# Shaping a minibinder for a GCN5-related N-acetyltransferase

The target is a GCN5-related N-acetyltransferase from Pseudomonadota. Its site combines a cluster of acidic side chains, a small hydrophobic patch on a helix, and aromatic residues in the surrounding loops and strands.

Target sequence: MMDLTITKAAVADAREAVRLIALADEDAVMAISGQATLADALARYEQDFARTDVYFGYENVIVARKGALVVGCILSFKGTDEDRYAALDSQGGEFPRESDDDEIYIDSLAVDPDHRGGGIAKQLVRAVIGQAAAQGFTKVSLLADVSKPHLGKLYRSMGFVEVKRMRYLNDEYEKLVFDMTQANTPQGYAT

The 64-residue binder lays its first helix across this site, with its second strand alongside a target loop.

Starting design: MRVRYRDELTAREVRILNKLRRAGAREQFKAYLREWALERFGVDVRDFRWRIFVRDGRTYAEIY

Backbone model:
């Protein structure tokens, strides 16, 4: 049995981490990179992974490893950092926040398809919850696309609950929150 | 005078624009809005300003 190791990402994890991030959200990777092909987009993301002024930089990534192989990653940031990353806003206005200041916000979660079914995603989410607790946050949150119901099922199985829903035209997302101060939820954290 | 193009953003468009902001991807942000304007209004805007705002819980983009 190959042991699973959960660590903060290092800059050297760039190639594998960005590949996994693209599995989670390819159209965002294409848009941010500005490249015409996925291969070029991944190469650009790999270079930017070392940066600390973008939300997807290595400091915001936790990886799951089997030996030397990176098999999963989770990208999250402090809700209090959301506006800091957006400091390059050019013409202002009021963008709706995706996170609140009392949360650690999960942007992306991906597990290599060849390594699914072994609890890697739950271990990565658990690592973010532990990080949030260690940093004094009481909540972990995310936006889940309702067209991908397996993601919502995963988070609900871990005690996340829907706190609001964002429905626009042909899109629908639910905001799911794990609140550490309400440990007695009916889904398995009841006392 | 100056024509303003305004429409509500989908949740996905808001998320992509937010990710572009958080990545410091200014040129890509502008390119996204240019393609959005072409798709929504049939206009190819090249030298434009924009404003994003929330009204009654809905998010709008305005190009001018």
């Amino acid at each position: 049995m190959m042991d699973l190791t959960i660590t903060k990402a290092a800059v050297a994890d760039a190639r594998e981490a960005v590949r996994l991030i693209a599995l989670a959200d390819e159209d965002a990777v294409m848009a941010i990179s500005g490249q015409a092909t996925l291969a070029d987009a991944l190469a650009r993301y790999e270079q930017d992974f070392a940066r600390t002024d973008v939300y997807f930089g290595y400091e915001n990534v936790i990886v799951a490893r089997k030996g030397a192989l990176v098999v999963g990653c989770i990208l999250s940031f402090k809700g209090t950092d959301e506006d800091r990353y957006a400091a390059l806003d050019s013409q202002g206005g009021e963008f709706p926040r995706e996170s609140d200041d009392d949360e650690i916000y999960i942007d992306s979660l991906a597990v290599d398809p060849d390594h699914r079914g072994g609890g890697i995603a739950k271990q990565l989410v658990r690592a973010v919850i532990g990080q949030a607790a260690a940093q004094g946050f009481t909540k972990v949150s995310l936006l889940a696309d309702v067209s991908k119901p397996h993601l919502g099922k995963l988070y609900r199985s871990m005690g996340f609950v829907e706190v609001k829903r964002m429905r626009y035209l042909n899109d629908e997302y639910e905001k799911l929150v794990f609140d550490m101060t309400q440990a007695n939820t009916p889904q398995g954290y009841a006392t | 005078m100056r024509v303003r193009y305004r429409d509500e953003l989908t949740a996905r468009e808001v998320r992509i624009l937010n990710k572009l902001r958080r990545a410091g991807a200014r040129e890509q942000f502008k390119a996204y809005l240019r393609e959005w304007a072409l798709e929504r209004f049939g206009v190819d805007v090249r030298d434009f300003r924009w404003r994003i705002f929330v009204r009654d819980g809905r998010t709008y983009a305005e190009i001018y």

All structures here are computed, and each edit's effect is inferred from the predicted interface rather than measured. Each mutant is compared with the working design, meaning the best so far. Edits always refer to the binder.

## 1. R49D

Problem: Imagine a binder that differs from the start only by R49D. How would its affinity compare?

Solution: Predicted affinity is higher, and R49D joins the working design. On strand 2, the arginine rests against target Q91, whereas aspartate only grazes target S90 and Q91. The contacts don't explain the gain.

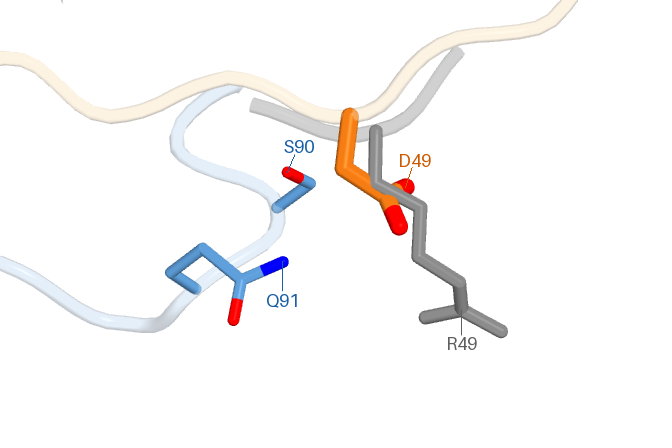
R49D beside target S90 and Q91, with the old side chain gray, the new one orange and target residues blue. Dashes in these pictures mark polar contacts in a single prediction; the text counts only contacts that most of the models share.

## 2. L20I

Problem: Is the L20I mutant a tighter or looser binder than the working design?

Solution: Neither, by prediction, so L20 stays. This helix 1 leucine sits against target A31 and I32. Isoleucine reaches only the alanine, but apparently preserves enough of the hydrophobic fit.

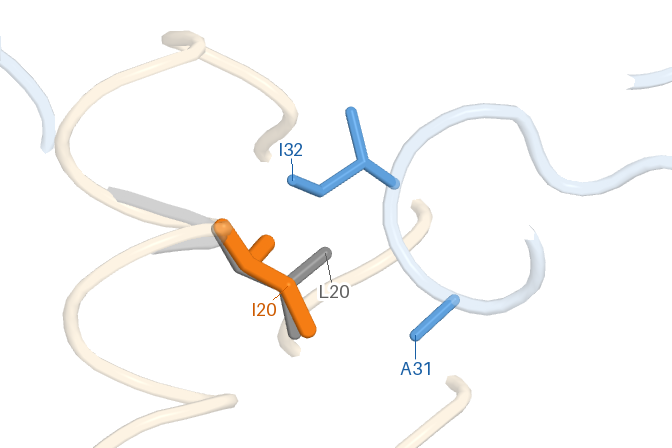
L20I beside target A31 and I32.

## 3. Q28E and W50Y

Problem: Does the Q28E and W50Y mutant lose or gain affinity?

Solution: Neither is predicted, and both edits are dropped. On helix 2, Q28E trades packing and a hydrogen bond to the backbone of target I32 for a salt bridge with target R44. On strand 2, W50Y gives up target S90 and just brushes Q91. These changes may offset one another.

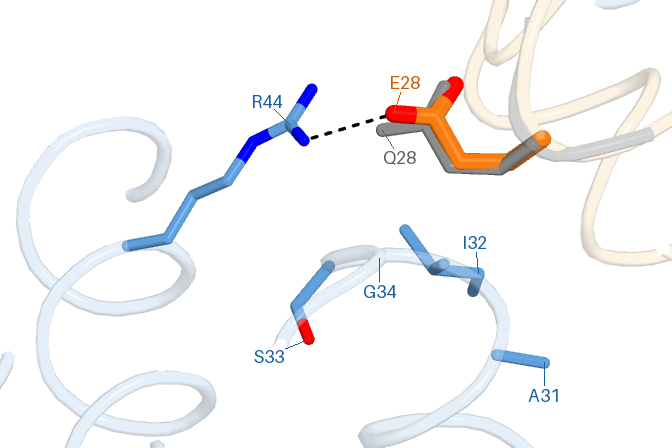
Q28E near target I32, G34 and R44.

## 4. I16L and D49N

Problem: Will I16L with D49N let the binder engage the target more strongly?

Solution: No, about as strongly in the prediction, so neither is kept. I16L shifts helix 1 packing from target D27 and A28 to A28 and A31. Binder N49 makes no lasting contact, hinting that removing arginine there matters more than adding negative charge.

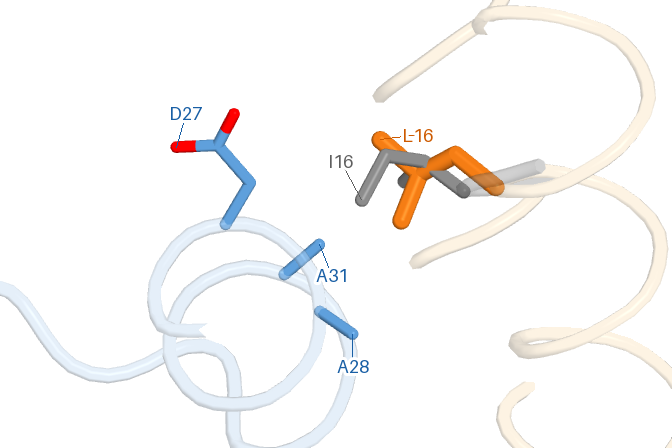
I16L beside target D27, A28 and A31.

## 5. A25L and Q28E

Problem: What is the expected binding outcome of A25L with Q28E?

Solution: Likely impaired, so the working design stands. Binder loop residue L25 leans on target I32, which alanine only skimmed. Binder E28 loses the hydrogen bond to that residue and meets target G34, while binder R22 loses its backbone bond to target Y55. Q28E was tolerated alongside W50Y, so leucine may be crowding the patch, though neither edit is tested alone.

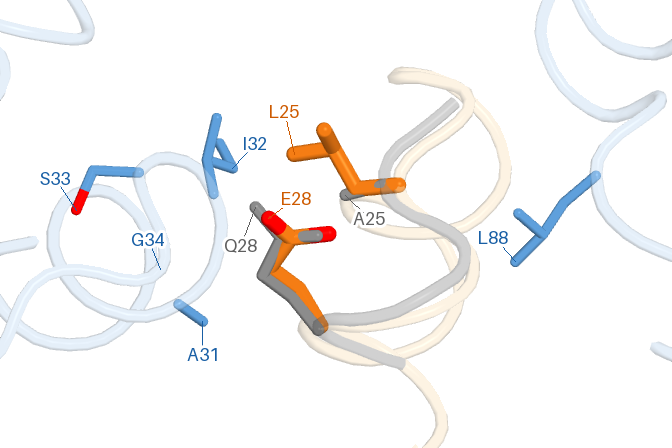
Q28E and A25L near target I32, G34 and L88.

## 6. R22Y and G24L

Problem: Imagine the working design with R22Y and G24L. How would its affinity compare?

Solution: Predicted affinity is comparable, and neither edit is retained. R22Y, on helix 1, gives up salt bridges to target E82, E98 and D107, but still meets target Y55 and Y85 and hydrogen-bonds to the A86 backbone. The binder shifts, and its new loop leucine reaches target I32 and Q91, perhaps compensating.

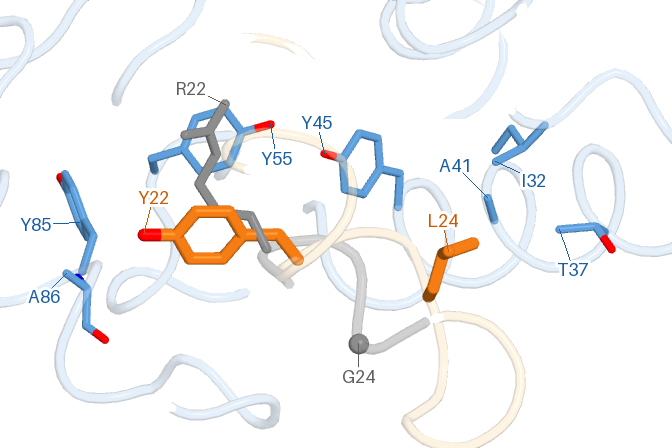
R22Y and G24L near target I32, Y55, Y85 and A86, with the old binder laid onto the new pose.

## 7. L20P and R22Y

Problem: Is the mutant carrying L20P and R22Y tighter or looser?

Solution: Far looser, by prediction, and it is set aside. The binder cannot be placed reliably, so there are no new contacts to read. Proline lacks the backbone amide hydrogen a helix relies on and plausibly disrupts helix 1, although losing the arginine's salt bridges may contribute.

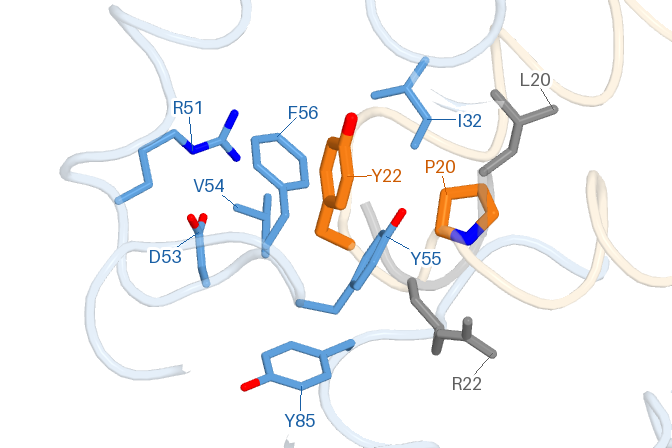
R22Y and L20P near target I32, Y55 and Y85, with the mutant laid onto the earlier design's pose.

## 8. L9E

Problem: Does L9E lose or gain affinity?

Solution: It loses a great deal of predicted affinity, so L9 stays. Either side chain in this binder loop only grazes target Y168 and L169, which doesn't explain the drop. Contacts with target L88 and P96 vanish elsewhere, so leucine may support the binder's own shape.

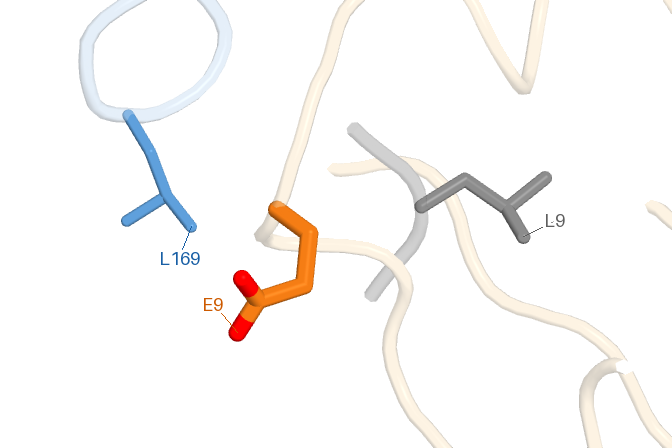
L9E beside target L169, with the old binder laid onto the new pose.

## 9. R21Y

Problem: Will R21Y make the binder engage more strongly?

Solution: No, modelled binding is about as strong, and R21 remains. Tyrosine gives up this helix 1 position's salt bridge to target E82 but still lies against target A86 and F95. Packing may matter more than charge here.

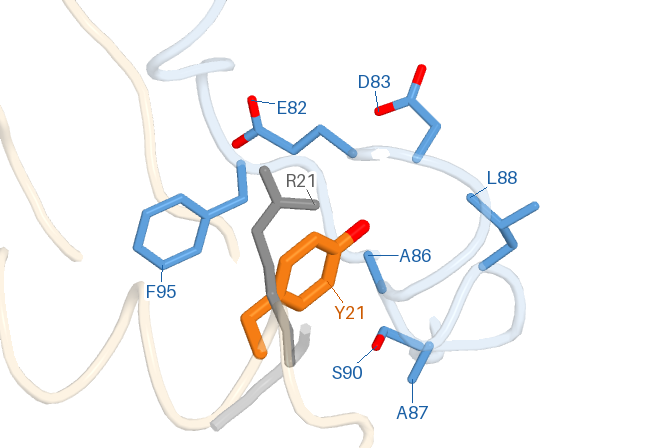
R21Y beside target E82, A86 and F95.

## 10. A23F and R51V

Problem: What should we expect from A23F with R51V?

Solution: Likely comparable binding, so neither is adopted. At the end of helix 1, alanine touches target I32, Y55 and F56. Phenylalanine exchanges the tyrosine contact for target D48 and V54, suggesting room for bulk. On strand 2, R51V lets go of target Q91 and only skims G92 and G93.

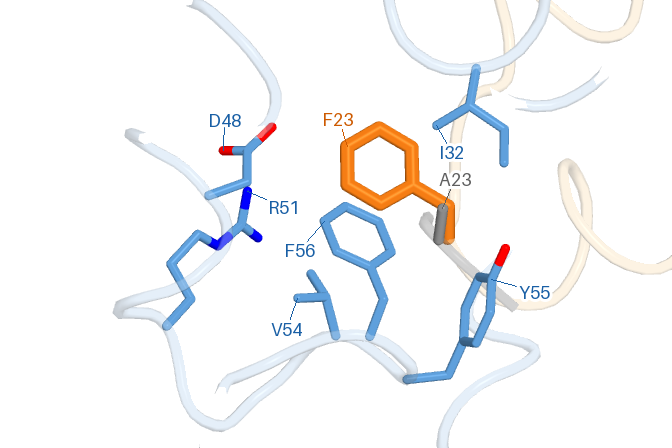
A23F among target I32, D48, V54 and F56.

## 11. A23S

Problem: Imagine changing only A23S. How would affinity compare?

Solution: Computed affinity is roughly unchanged, and A23 stays. Serine holds on to target I32 but loses Y55 and F56, so those aromatic contacts seem dispensable at this position.

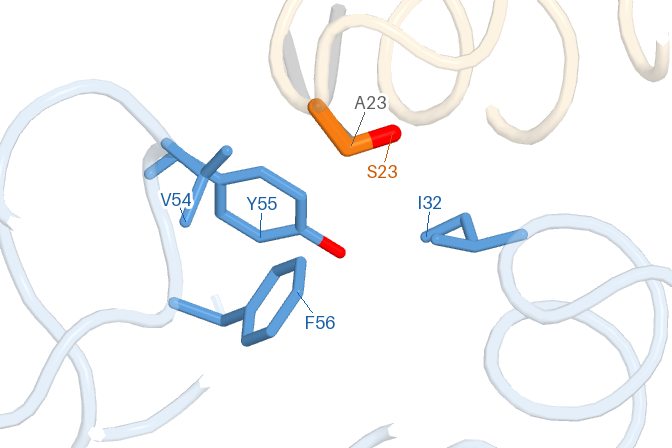
A23S beside target I32, Y55 and F56.

## 12. L20Y and R40L

Problem: Do L20Y and R40L make a tighter or looser binder?

Solution: A much looser one is predicted, and both are discarded. Tyrosine still meets target A31 and I32, even adding a hydrogen bond to the A31 backbone. R40L, on helix 2, removes only a faint contact with target L169. These contacts don't account for so large a loss.

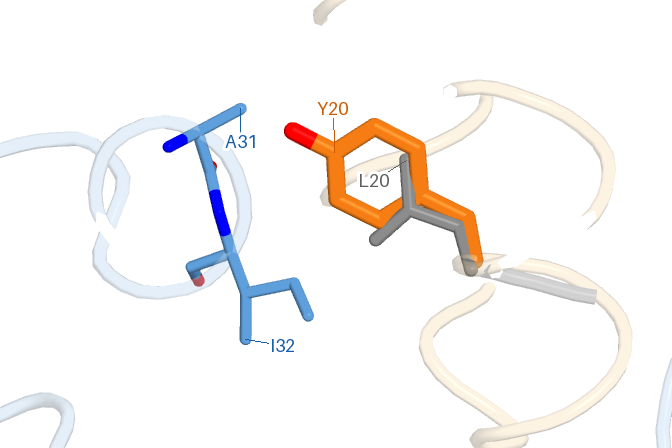
L20Y beside target A31 and I32.

## 13. L20Y

Problem: Does L20Y alone lose or gain affinity?

Solution: It loses predicted affinity, so leucine remains. Tyrosine keeps the packing and hydrogen-bonds to the backbone of target A28, but binder R22 loses its backbone bond to target Y55, and binder A23 leaves target I32. The ring may be too bulky for a spot that accepts leucine or isoleucine. The previous mutant's larger drop suggests R40L adds its own cost there.

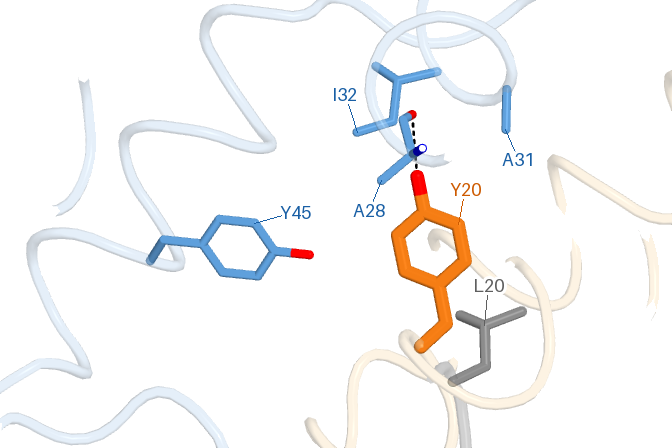
L20Y among target A28, A31, I32 and Y45.

## 14. K19T

Problem: Will K19T let the binder engage more strongly?

Solution: No, far less strongly by prediction, and K19 is kept. From helix 1, lysine forms salt bridges with target D25 and D107 while lying against A28 and Y55. Threonine touches target I32 and Y55 but is short and neutral, probably leaving those acids without a nearby countercharge.

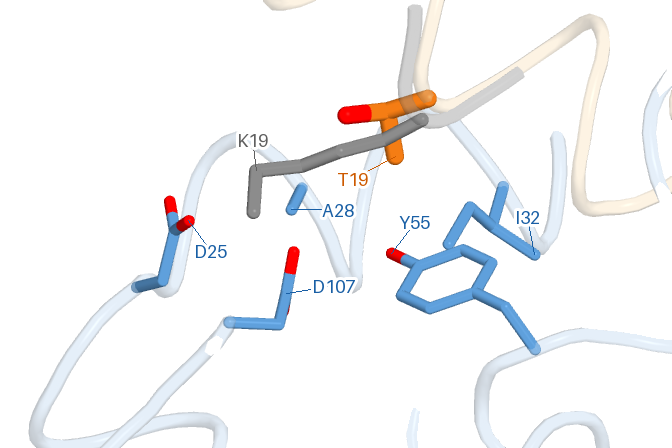
K19T near target D25, I32, Y55 and D107.

## 15. N18S and R46P

Problem: What is the expected outcome of N18S with R46P?

Solution: Likely improved binding, and both enter the working design. On helix 1, serine keeps asparagine's contact with target F95 and hydrogen bond to target E98, with less bulk. Binder loop position 46 has no stable target contact before or after. A neater fit or a proline-stiffened loop could help, but their effects can't be separated.

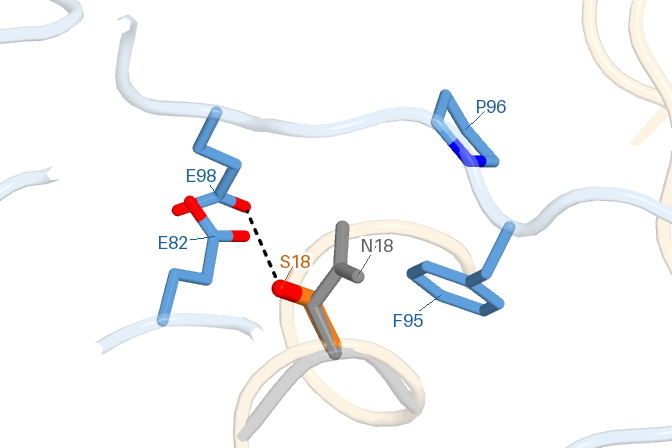
N18S beside target F95, P96 and E98.

## 16. R15M and R22K

Problem: Imagine adding R15M and R22K to this working design. How would affinity compare?

Solution: Predicted affinity is higher, and both helix 1 edits are kept. R15M gives up a salt bridge to target E98 and nestles among target L143, Y168 and Y173, suitable company for a flexible hydrophobic chain. R22K preserves the backbone bond to target Y55 and salt bridges to E98 and D107, though not the one to E82. Binder K19 also loses its bridge to target D25. Neither edit can take sole credit.

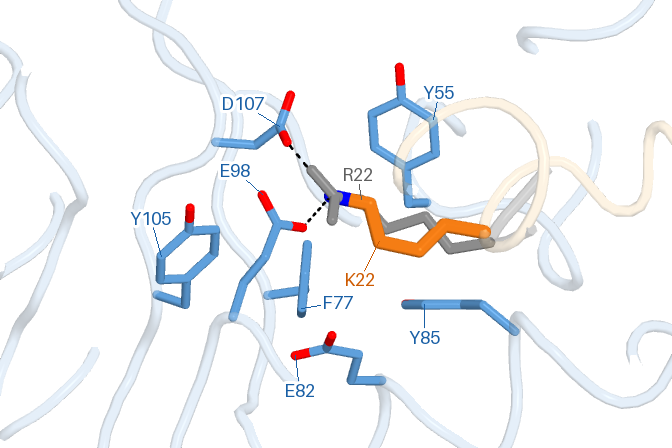
R22K among target Y55, F77, E82, E98 and D107.

## What this target wants

The best design carries R15M, N18S, R22K, R46P and R49D. It is predicted to bind far better than the start, with a confidently modelled interface.

Final design: MRVRYRDELTAREVMILSKLRKAGAREQFKAYLREWALERFGVDVPDFDWRIFVRDGRTYAEIY

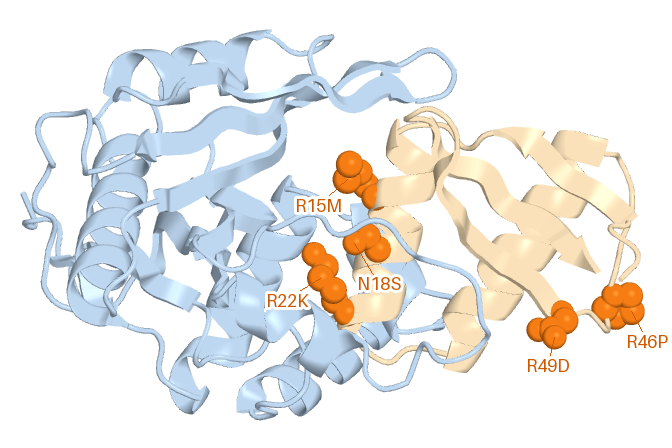
The final complex, with the target pale blue, the binder pale orange and side chains that differ from the start as orange spheres.

The predictions favor a helix that serves both the acidic cluster and the hydrophobic surfaces around it. Binder position 19 wants a long, positive side chain reaching target D107. Lysine at binder 22 meets the same cluster, though a mutant with tyrosine there holds level in a shifted pose. Binder 20 wants a medium aliphatic residue against target A31 and I32.

The favored design also sets binder M15 against target L143, Y168 and Y173, and a small, polar S18 beside target E98, each introduced with another edit. Binder L17, R21, F29 and I52 surround target F95, while the backbone of binder I52 pairs with target E94. Binder positions 21 and 23 appear tolerant, and 49 does better with aspartate than arginine.

The predictions argue against threonine at binder 19, tyrosine and probably proline at 20, and the A25L and Q28E pair. They also favor keeping binder L9 over glutamate, a reminder that a residue with little target contact can still matter greatly.